# Design review: a minibinder against phosphopantetheine adenylyltransferase

The target is phosphopantetheine adenylyltransferase from Mollicutes.

Target sequence: MKIAIYPGSFDPFHQGHLNVVRKASLLFDRLYIVVSRNINKTTSFKLDSRVRLITEVTKDIKNVEVIRNDDKLTTDIAKLVDAKYIIRGLRNKNDFDYELAYYDGFKSLDPNIEVIYFISSSQTRALSSSTIKEIEFFKKD

Starting binder sequence: SLLKNPESRDEIRQVAMAAKLIIQERGQESETFTQKLSESDEEITVTVRVTDPNDPDGYEVEVVDESGKIETTRAADLFSDDDQ

This is the structural model for those sequences.
Amino acid sequence: MKIAIYPGSFDPFHQGHLNVVRKASLLFDRLYIVVSRNINKTTSFKLDSRVRLITEVTKDIKNVEVIRNDDKLTTDIAKLVDAKYIIRGLRNKNDFDYELAYYDGFKSLDPNIEVIYFISSSQTRALSSSTIKEIEFFKKD
Amino acid sequence: SLLKNPESRDEIRQVAMAAKLIIQERGQESETFTQKLSESDEEITVTVRVTDPNDPDGYEVEVVDESGKIETTRAADLFSDDDQ
Repeated sequence: MKIAIYPGSFDPFHQGHLNVVRKASLLFDRLYIVVSRNINKTTSFKLDSRVRLITEVTKDIKNVEVIRNDDKLTTDIAKLVDAKYIIRGLRNKNDFDYELAYYDGFKSLDPNIEVIYFISSSQTRALSSSTIKEIEFFKKD
Repeated sequence: SLLKNPESRDEIRQVAMAAKLIIQERGQESETFTQKLSESDEEITVTVRVTDPNDPDGYEVEVVDESGKIETTRAADLFSDDDQ
């Protein structure tokens, strides 16, 4: 049974997050969305309100469940639900540096955990001229 | 005004975004949430409605406070980059 978690503060939960949930839900037998406190934001939007909203948004996705995380490490939550996989999203180059630090942290706490990244669609990332030329070359055989 | 207060505006934004996602996922014309504001415990009602299905910004947000006072805004103005 392949079980994954998708951790984040989700403050707010938006279309980019939902896109990752849908992609991951196709690859795993169970996906847990793990909603944590936002340590970088001083707003008072309560964790249980975010859990409720995400649950309502995702309730039609059969293998998705939402977990509230008040105070545990992501790797501890993974162990509690027997998840071997952590799902993350990547939007841009700046996310990548941040995610490398996260990856190192996850592996230091649990070397057997796998981290899977989904690259989001980008309306702002244009294809380069060299990429376009390469695509055209191989499409023609 | 609930929309002028940064903390209530942020809560309204999060609720409105969830409602918009539901509208898009289920093909609805509107979605409503009741939310208790964290600071005041005031219960508000947030409704998102499709105003133009051909416009990616074609959504309106309506907020009703406990006294029945109604405020409306375009969803694009609520979700603007200046607030993010």

All structures here are computed rather than measured, so every effect on binding is a prediction.

## Round 1: L21V

Against the starting baseline, L21V likely loses on binding. Binder L21, in the first helix, packs against target F13, H14, Q15, L18 and V57. Valine keeps only H14 and V57, and binder I22 also loses target E56. The shorter side chain apparently underfills this patch, and L21 stays.

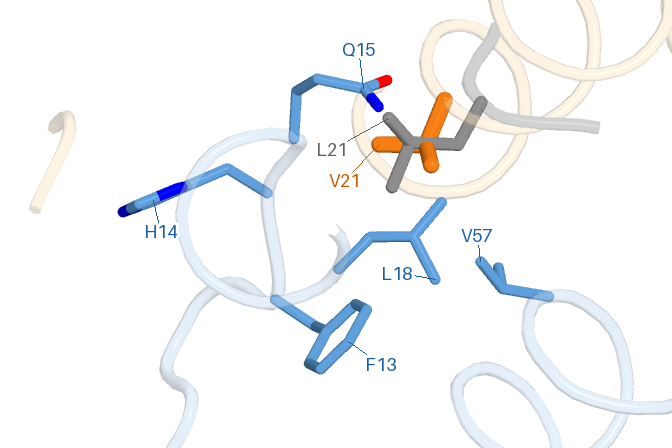
L21V beside target F13, H14, Q15, L18 and V57, with the old side chain gray, the new one orange and target residues blue. The close-ups each come from a single predicted structure, whose polar contacts are dashed; the description keeps to bonds found in a majority of the models.

## Round 2: I22K and R26K

Predicted affinity after I22K and R26K stands far below that of the baseline. On the binder helix, I22 rests against target E56 and V57, while R26 forms a salt bridge with target D60 and a hydrogen bond to the E56 backbone. The variant cannot be placed reliably. A charge replacing hydrophobic packing, or the loss of arginine's bonding geometry, could be responsible. Neither mutation is kept.

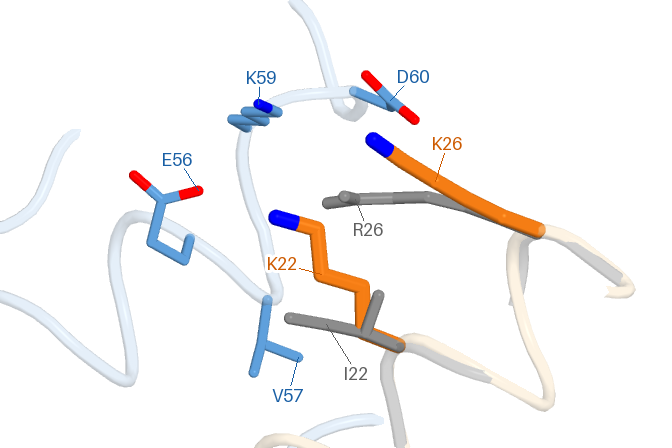
I22K and R26K laid onto the baseline pose, with target E56, V57, K59 and D60.

## Round 3: S38N

As a result of S38N, predicted affinity increases. Serine in this binder loop only grazes target S44 and K46, whereas asparagine packs against K46. The larger side chain may make that contact more readily. S38N enters the baseline.

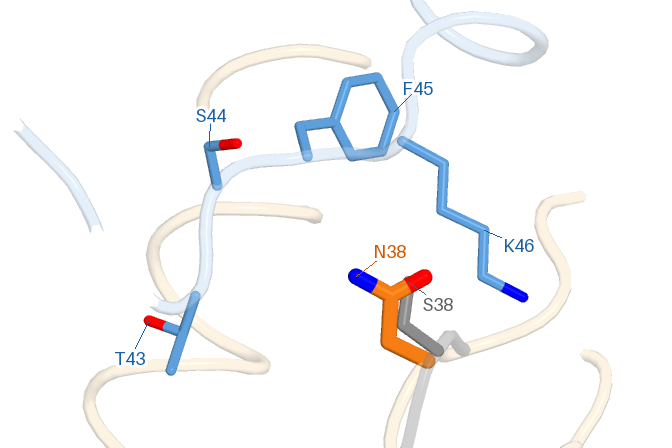
S38N with target T43, S44, F45 and K46.

## Round 4: E11Y and Q24M

Against the baseline, E11Y with Q24M likely loses heavily on binding. In the binder helix, position 11 packs against target F45 before and after, and position 24 still only brushes target Q15. Binder Q35 loses its contact with F45, but that hardly explains so large a drop. Both mutations are discarded.

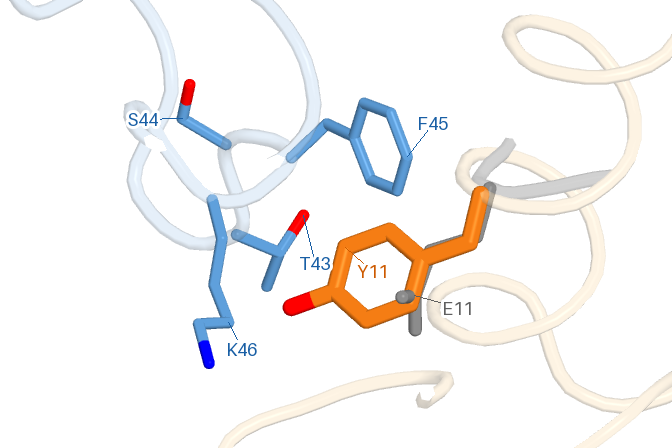
E11Y with target T43, S44, F45 and K46.

## Round 5: L21D

Modelled affinity after L21D stands far below the baseline's. The binder's leucine covers target F13, H14, Q15 and V57, and with aspartate no dependable binding pose emerges. A short, charged side chain probably gives up that packing and is costly to shield from water. Leucine is retained.

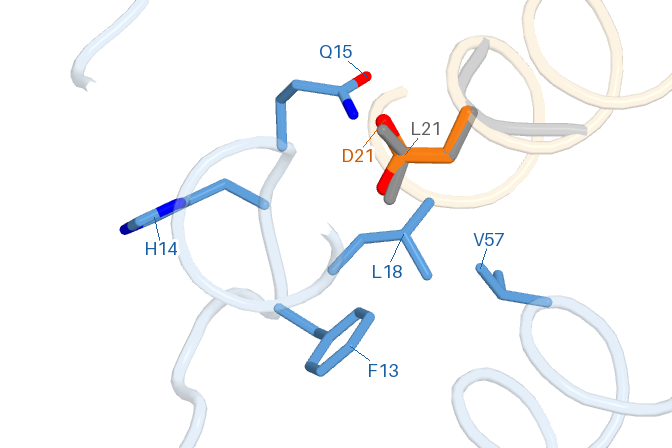
L21D laid onto the baseline pose, with target F13, H14, Q15, L18 and V57.

## Round 6: A18V and Q24H

With A18V and Q24H, computed affinity decreases sharply. On the binder helix, A18 sits against target L53, while Q24 hardly reaches target Q15. The variant's placement is uncertain. Valine may crowd a space suited to a methyl group, though histidine could contribute too. The baseline is unchanged.

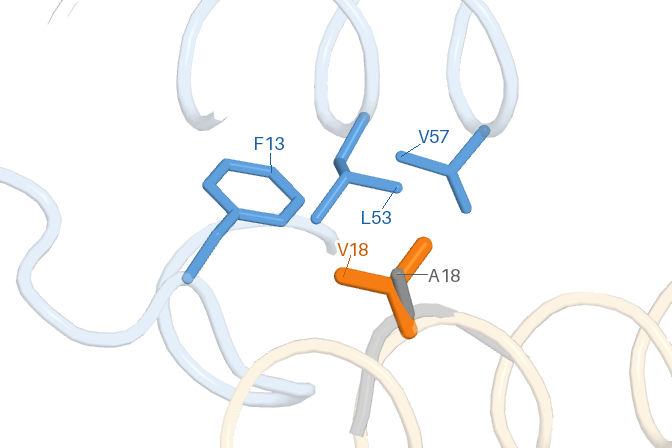
A18V with target F13, L53 and V57.

## Round 7: E25S and F33E

Against the baseline, E25S with F33E likely loses on binding. Binder position 25 gives up packing against target L18, and its salt bridge to target R22 becomes a hydrogen bond. In the binder's first strand, position 33 trades packing against target L53 and E56 for a salt bridge to target R52, bringing a negative charge close to E56. Binder D10 also loses its bridge to target K41. The new ion pair seems too little to repay these costs, and neither mutation carries forward.

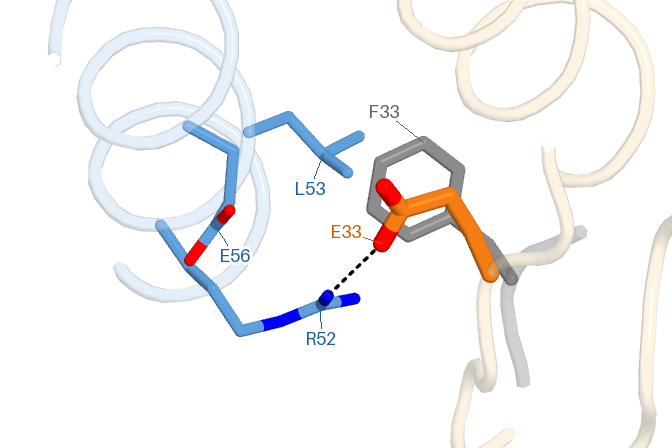
F33E with target R52, L53 and E56.

## Round 8: Q35E

Predicted affinity after Q35E stands below that of the baseline. On the binder strand, Q35 hydrogen-bonds to target S49 and R52. Glutamate keeps the packing against target F45 and forms a salt bridge with R52, but loses S49. Binder N38 gains contacts along target S44 to K46, so the contacts do not clearly explain the decline. The baseline keeps Q35.

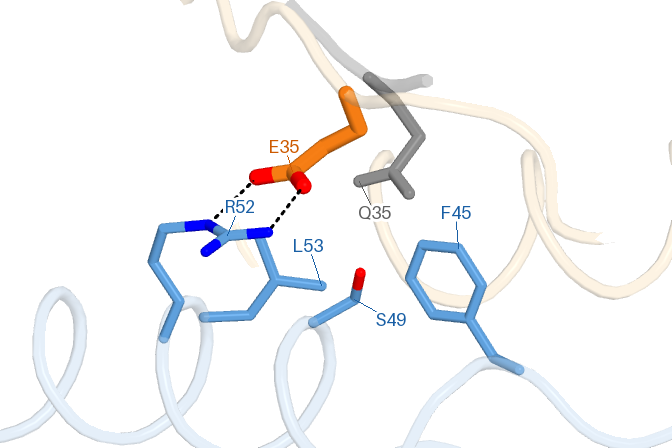
Q35E with target F45, S49, R52 and L53.

## Round 9: Q14N and E25Q

As a result of Q14N and E25Q, expected affinity increases. On the binder helix, N14 keeps the hydrogen bond to target D11 and the packing against target P12 and F45, although it no longer packs against D11. Binder Q25 still lies against target L18, replaces the salt bridge to target R22 with a hydrogen bond, and adds another to the target V57 backbone. An amide can donate to a backbone carbonyl where a carboxylate cannot, which may help, but neither mutation is tested alone. Both join the baseline.

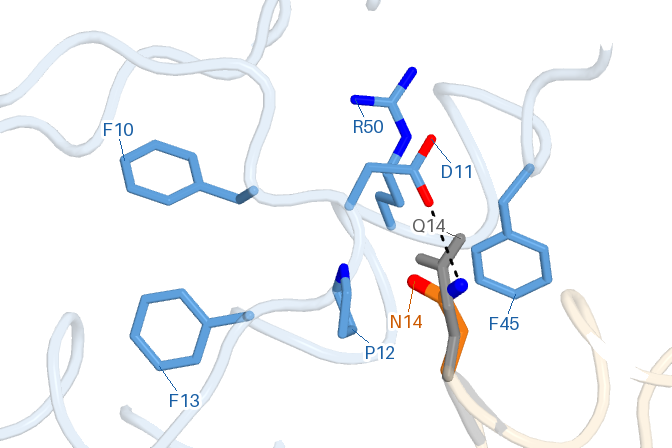
Q14N with target F10, D11, P12, F13, F45 and R50.

## Round 10: F33L and N38S

Against the baseline, F33L with N38S likely loses by a wide margin. Binder F33 lies across target L53 and E56, whereas leucine only skims L53. At binder position 38, serine this time keeps the packing against target K46. The contacts point to the missing ring, but N38S also undoes an earlier gain, so both may matter. Neither is adopted.

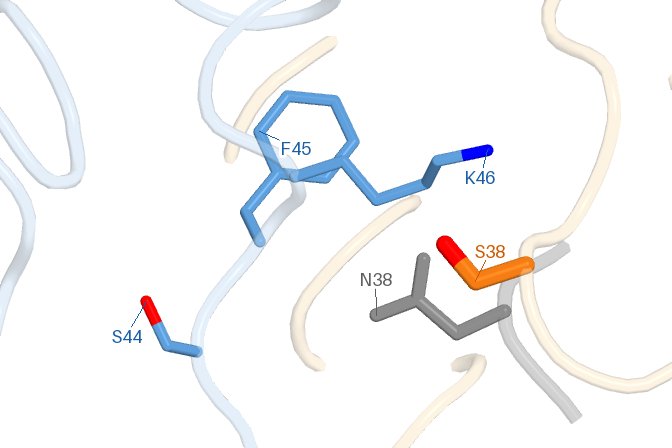
N38S with target S44, F45 and K46.

## Round 11: L21I

Computed affinity after L21I stands far below the baseline's. Binder L21 fits against target F13, H14, Q15 and V57, yet its isomer yields no trustworthy pose. Isoleucine, like valine, branches next to the backbone, which suggests that shape matters here as well as hydrophobicity. L21 remains.

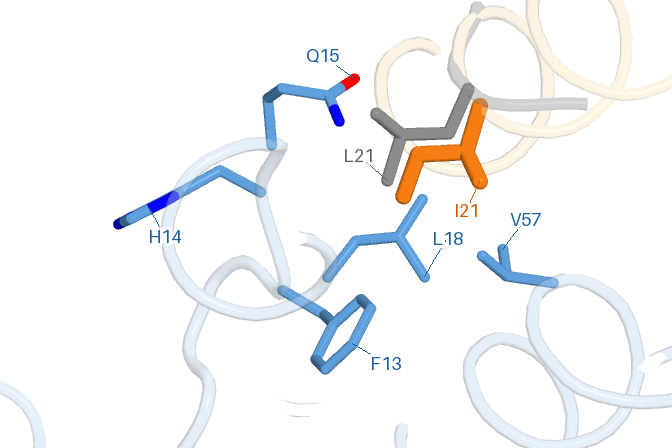
L21I laid onto the baseline pose, with target F13, H14, Q15, L18 and V57.

## Round 12: N14Q and Q25D

With N14Q and Q25D, predicted affinity decreases steeply. Binder Q14 recovers its original contacts with target D11, P12 and F45. Binder D25 forms a salt bridge with target R22, but loses target L18 and the V57 backbone bond, and sits near the like charge of target D60. The short acid is the more plausible cause, though it is not isolated. N14 and Q25 stay.

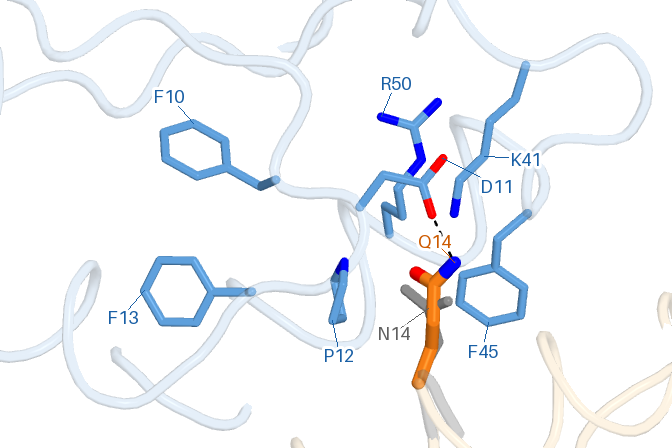
N14Q with nearby target residues, including D11, P12 and F45.

## Round 13: E7L and M17Y

Against the baseline, E7L with M17Y likely loses heavily on binding. On the binder helix, position 7 gives up a faint contact with target T43. Binder M17 packs against target H14, and tyrosine reaches both H14 and target P12. These contacts do not account for the loss, and the pair is dropped.

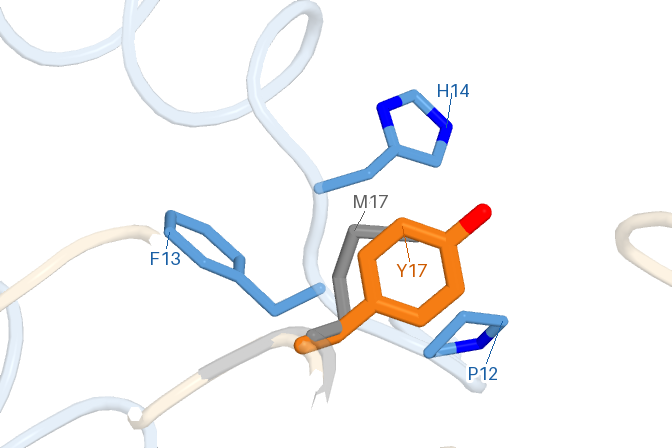
M17Y with target P12, F13 and H14.

## Round 14: M17V and A18L

Modelled affinity after M17V and A18L stands far below that of the baseline. Binder M17 and A18 meet target H14 and L53 respectively, and the variant has no well-defined placement. A second loss involving a larger residue at 18 fits the idea of a tight space, although shortening residue 17 may also hurt. Neither mutation is kept.

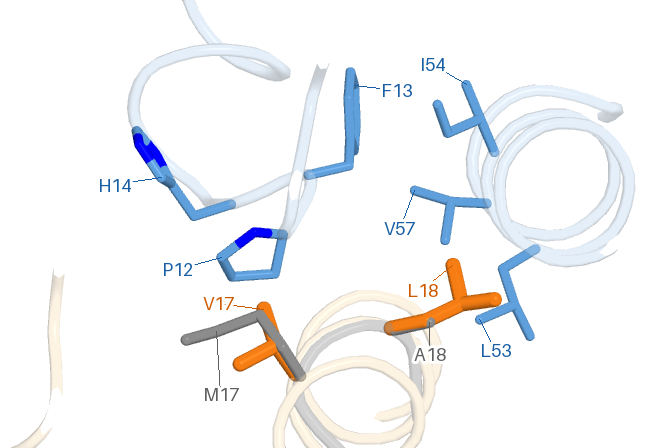
M17V and A18L laid onto the baseline pose, with target P12, F13, H14, L53, I54 and V57.

## Round 15: E11I and F33K

As a result of E11I and F33K, expected affinity decreases greatly. In the baseline, binder E11 rests against target F45, and binder F33 against target L53 and E56. The variant's pose is too uncertain to read. Removing the aromatic ring is again a plausible cost, but E11I may share the blame. The baseline stands.

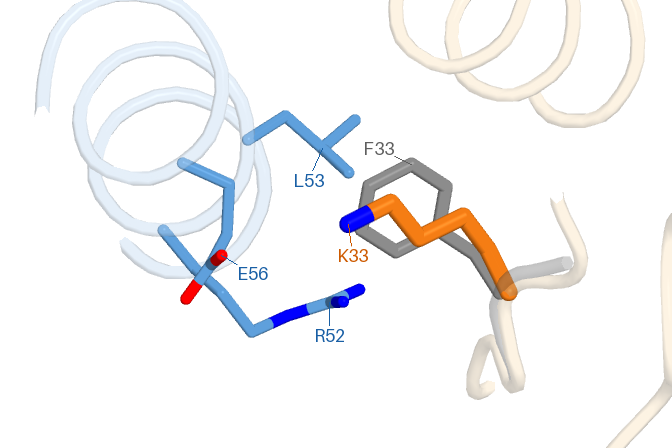
F33K laid onto the baseline pose, with target R52, L53 and E56.

## Round 16: R13I

Against the baseline, R13I likely ties on binding. It removes a positive charge on the binder helix near target K41. Isoleucine only brushes target P12, while binder D83 gains packing there. The repulsion is presumably minor, and R13I is not carried forward.

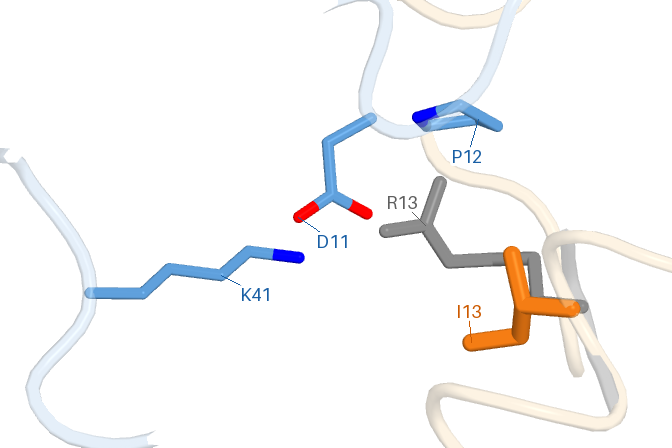
R13I with target D11, P12 and K41.

## Round 17: Q35E and D82F

Predicted affinity after Q35E and D82F stands above that of the baseline. Binder E35 forms a salt bridge with target R52 but gives up target F45 and S49, and the backbone of binder T34 loses its hydrogen bond to R52. In the binder's C-terminal loop, D82 has no lasting target contact, whereas phenylalanine packs against target P12 and H14. Since Q35E alone loses in round 8, the new ring probably drives the gain, although that comparison uses an earlier baseline. Both mutations are kept.

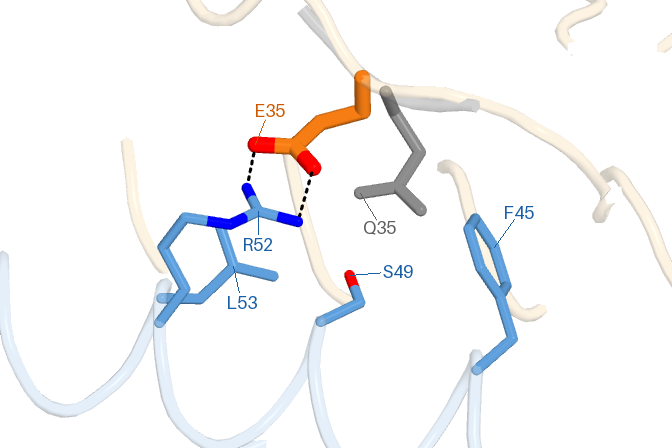
Q35E with target F45, S49, R52 and L53.

## The final design and what the target wants

The best design comes from round 17 and carries Q14N, E25Q, Q35E, S38N and D82F. It is predicted to bind far better than the start, with a confidently modelled interface.

Final binder sequence: SLLKNPESRDEIRNVAMAAKLIIQQRGQESETFTEKLNESDEEITVTVRVTDPNDPDGYEVEVVDESGKIETTRAADLFSDFDQ

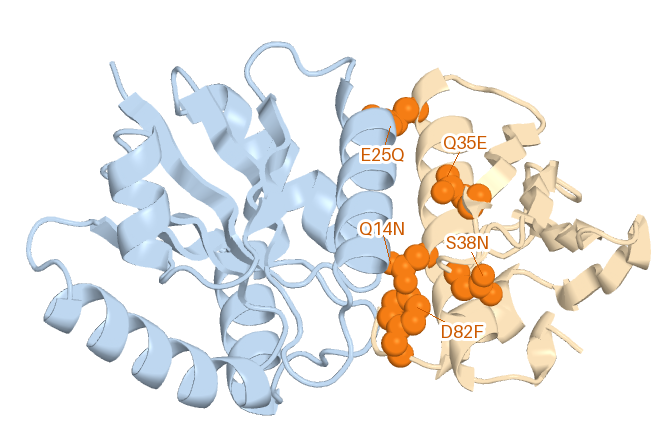
The final complex, with the target pale blue, the binder pale orange and side chains that differ from the start as orange spheres.

The predictions favor a closely fitted hydrophobic center. The clearest preference is leucine at binder position 21, against target F13, H14, Q15 and V57. Paired mutations also support keeping the binder's small A18 and aromatic F33 against target L53, its I22 against target V57, and its M17 against target H14.

Around that center, the favored designs place amides at binder positions 14, 25 and 38, facing target D11, R22 and K46 respectively, and an aromatic ring at 82 against target P12 and H14. Binder D10, R26 and E35 form salt bridges with target K41, D60 and R52, though E35 shows no benefit alone.

The predictions argue against charge or branching near the backbone at binder position 21 and, less directly, against extra bulk at 18, a short acid at 25 or losing the ring at 33. They favor preserving packing and hydrogen bonds over trading them for a salt bridge alone.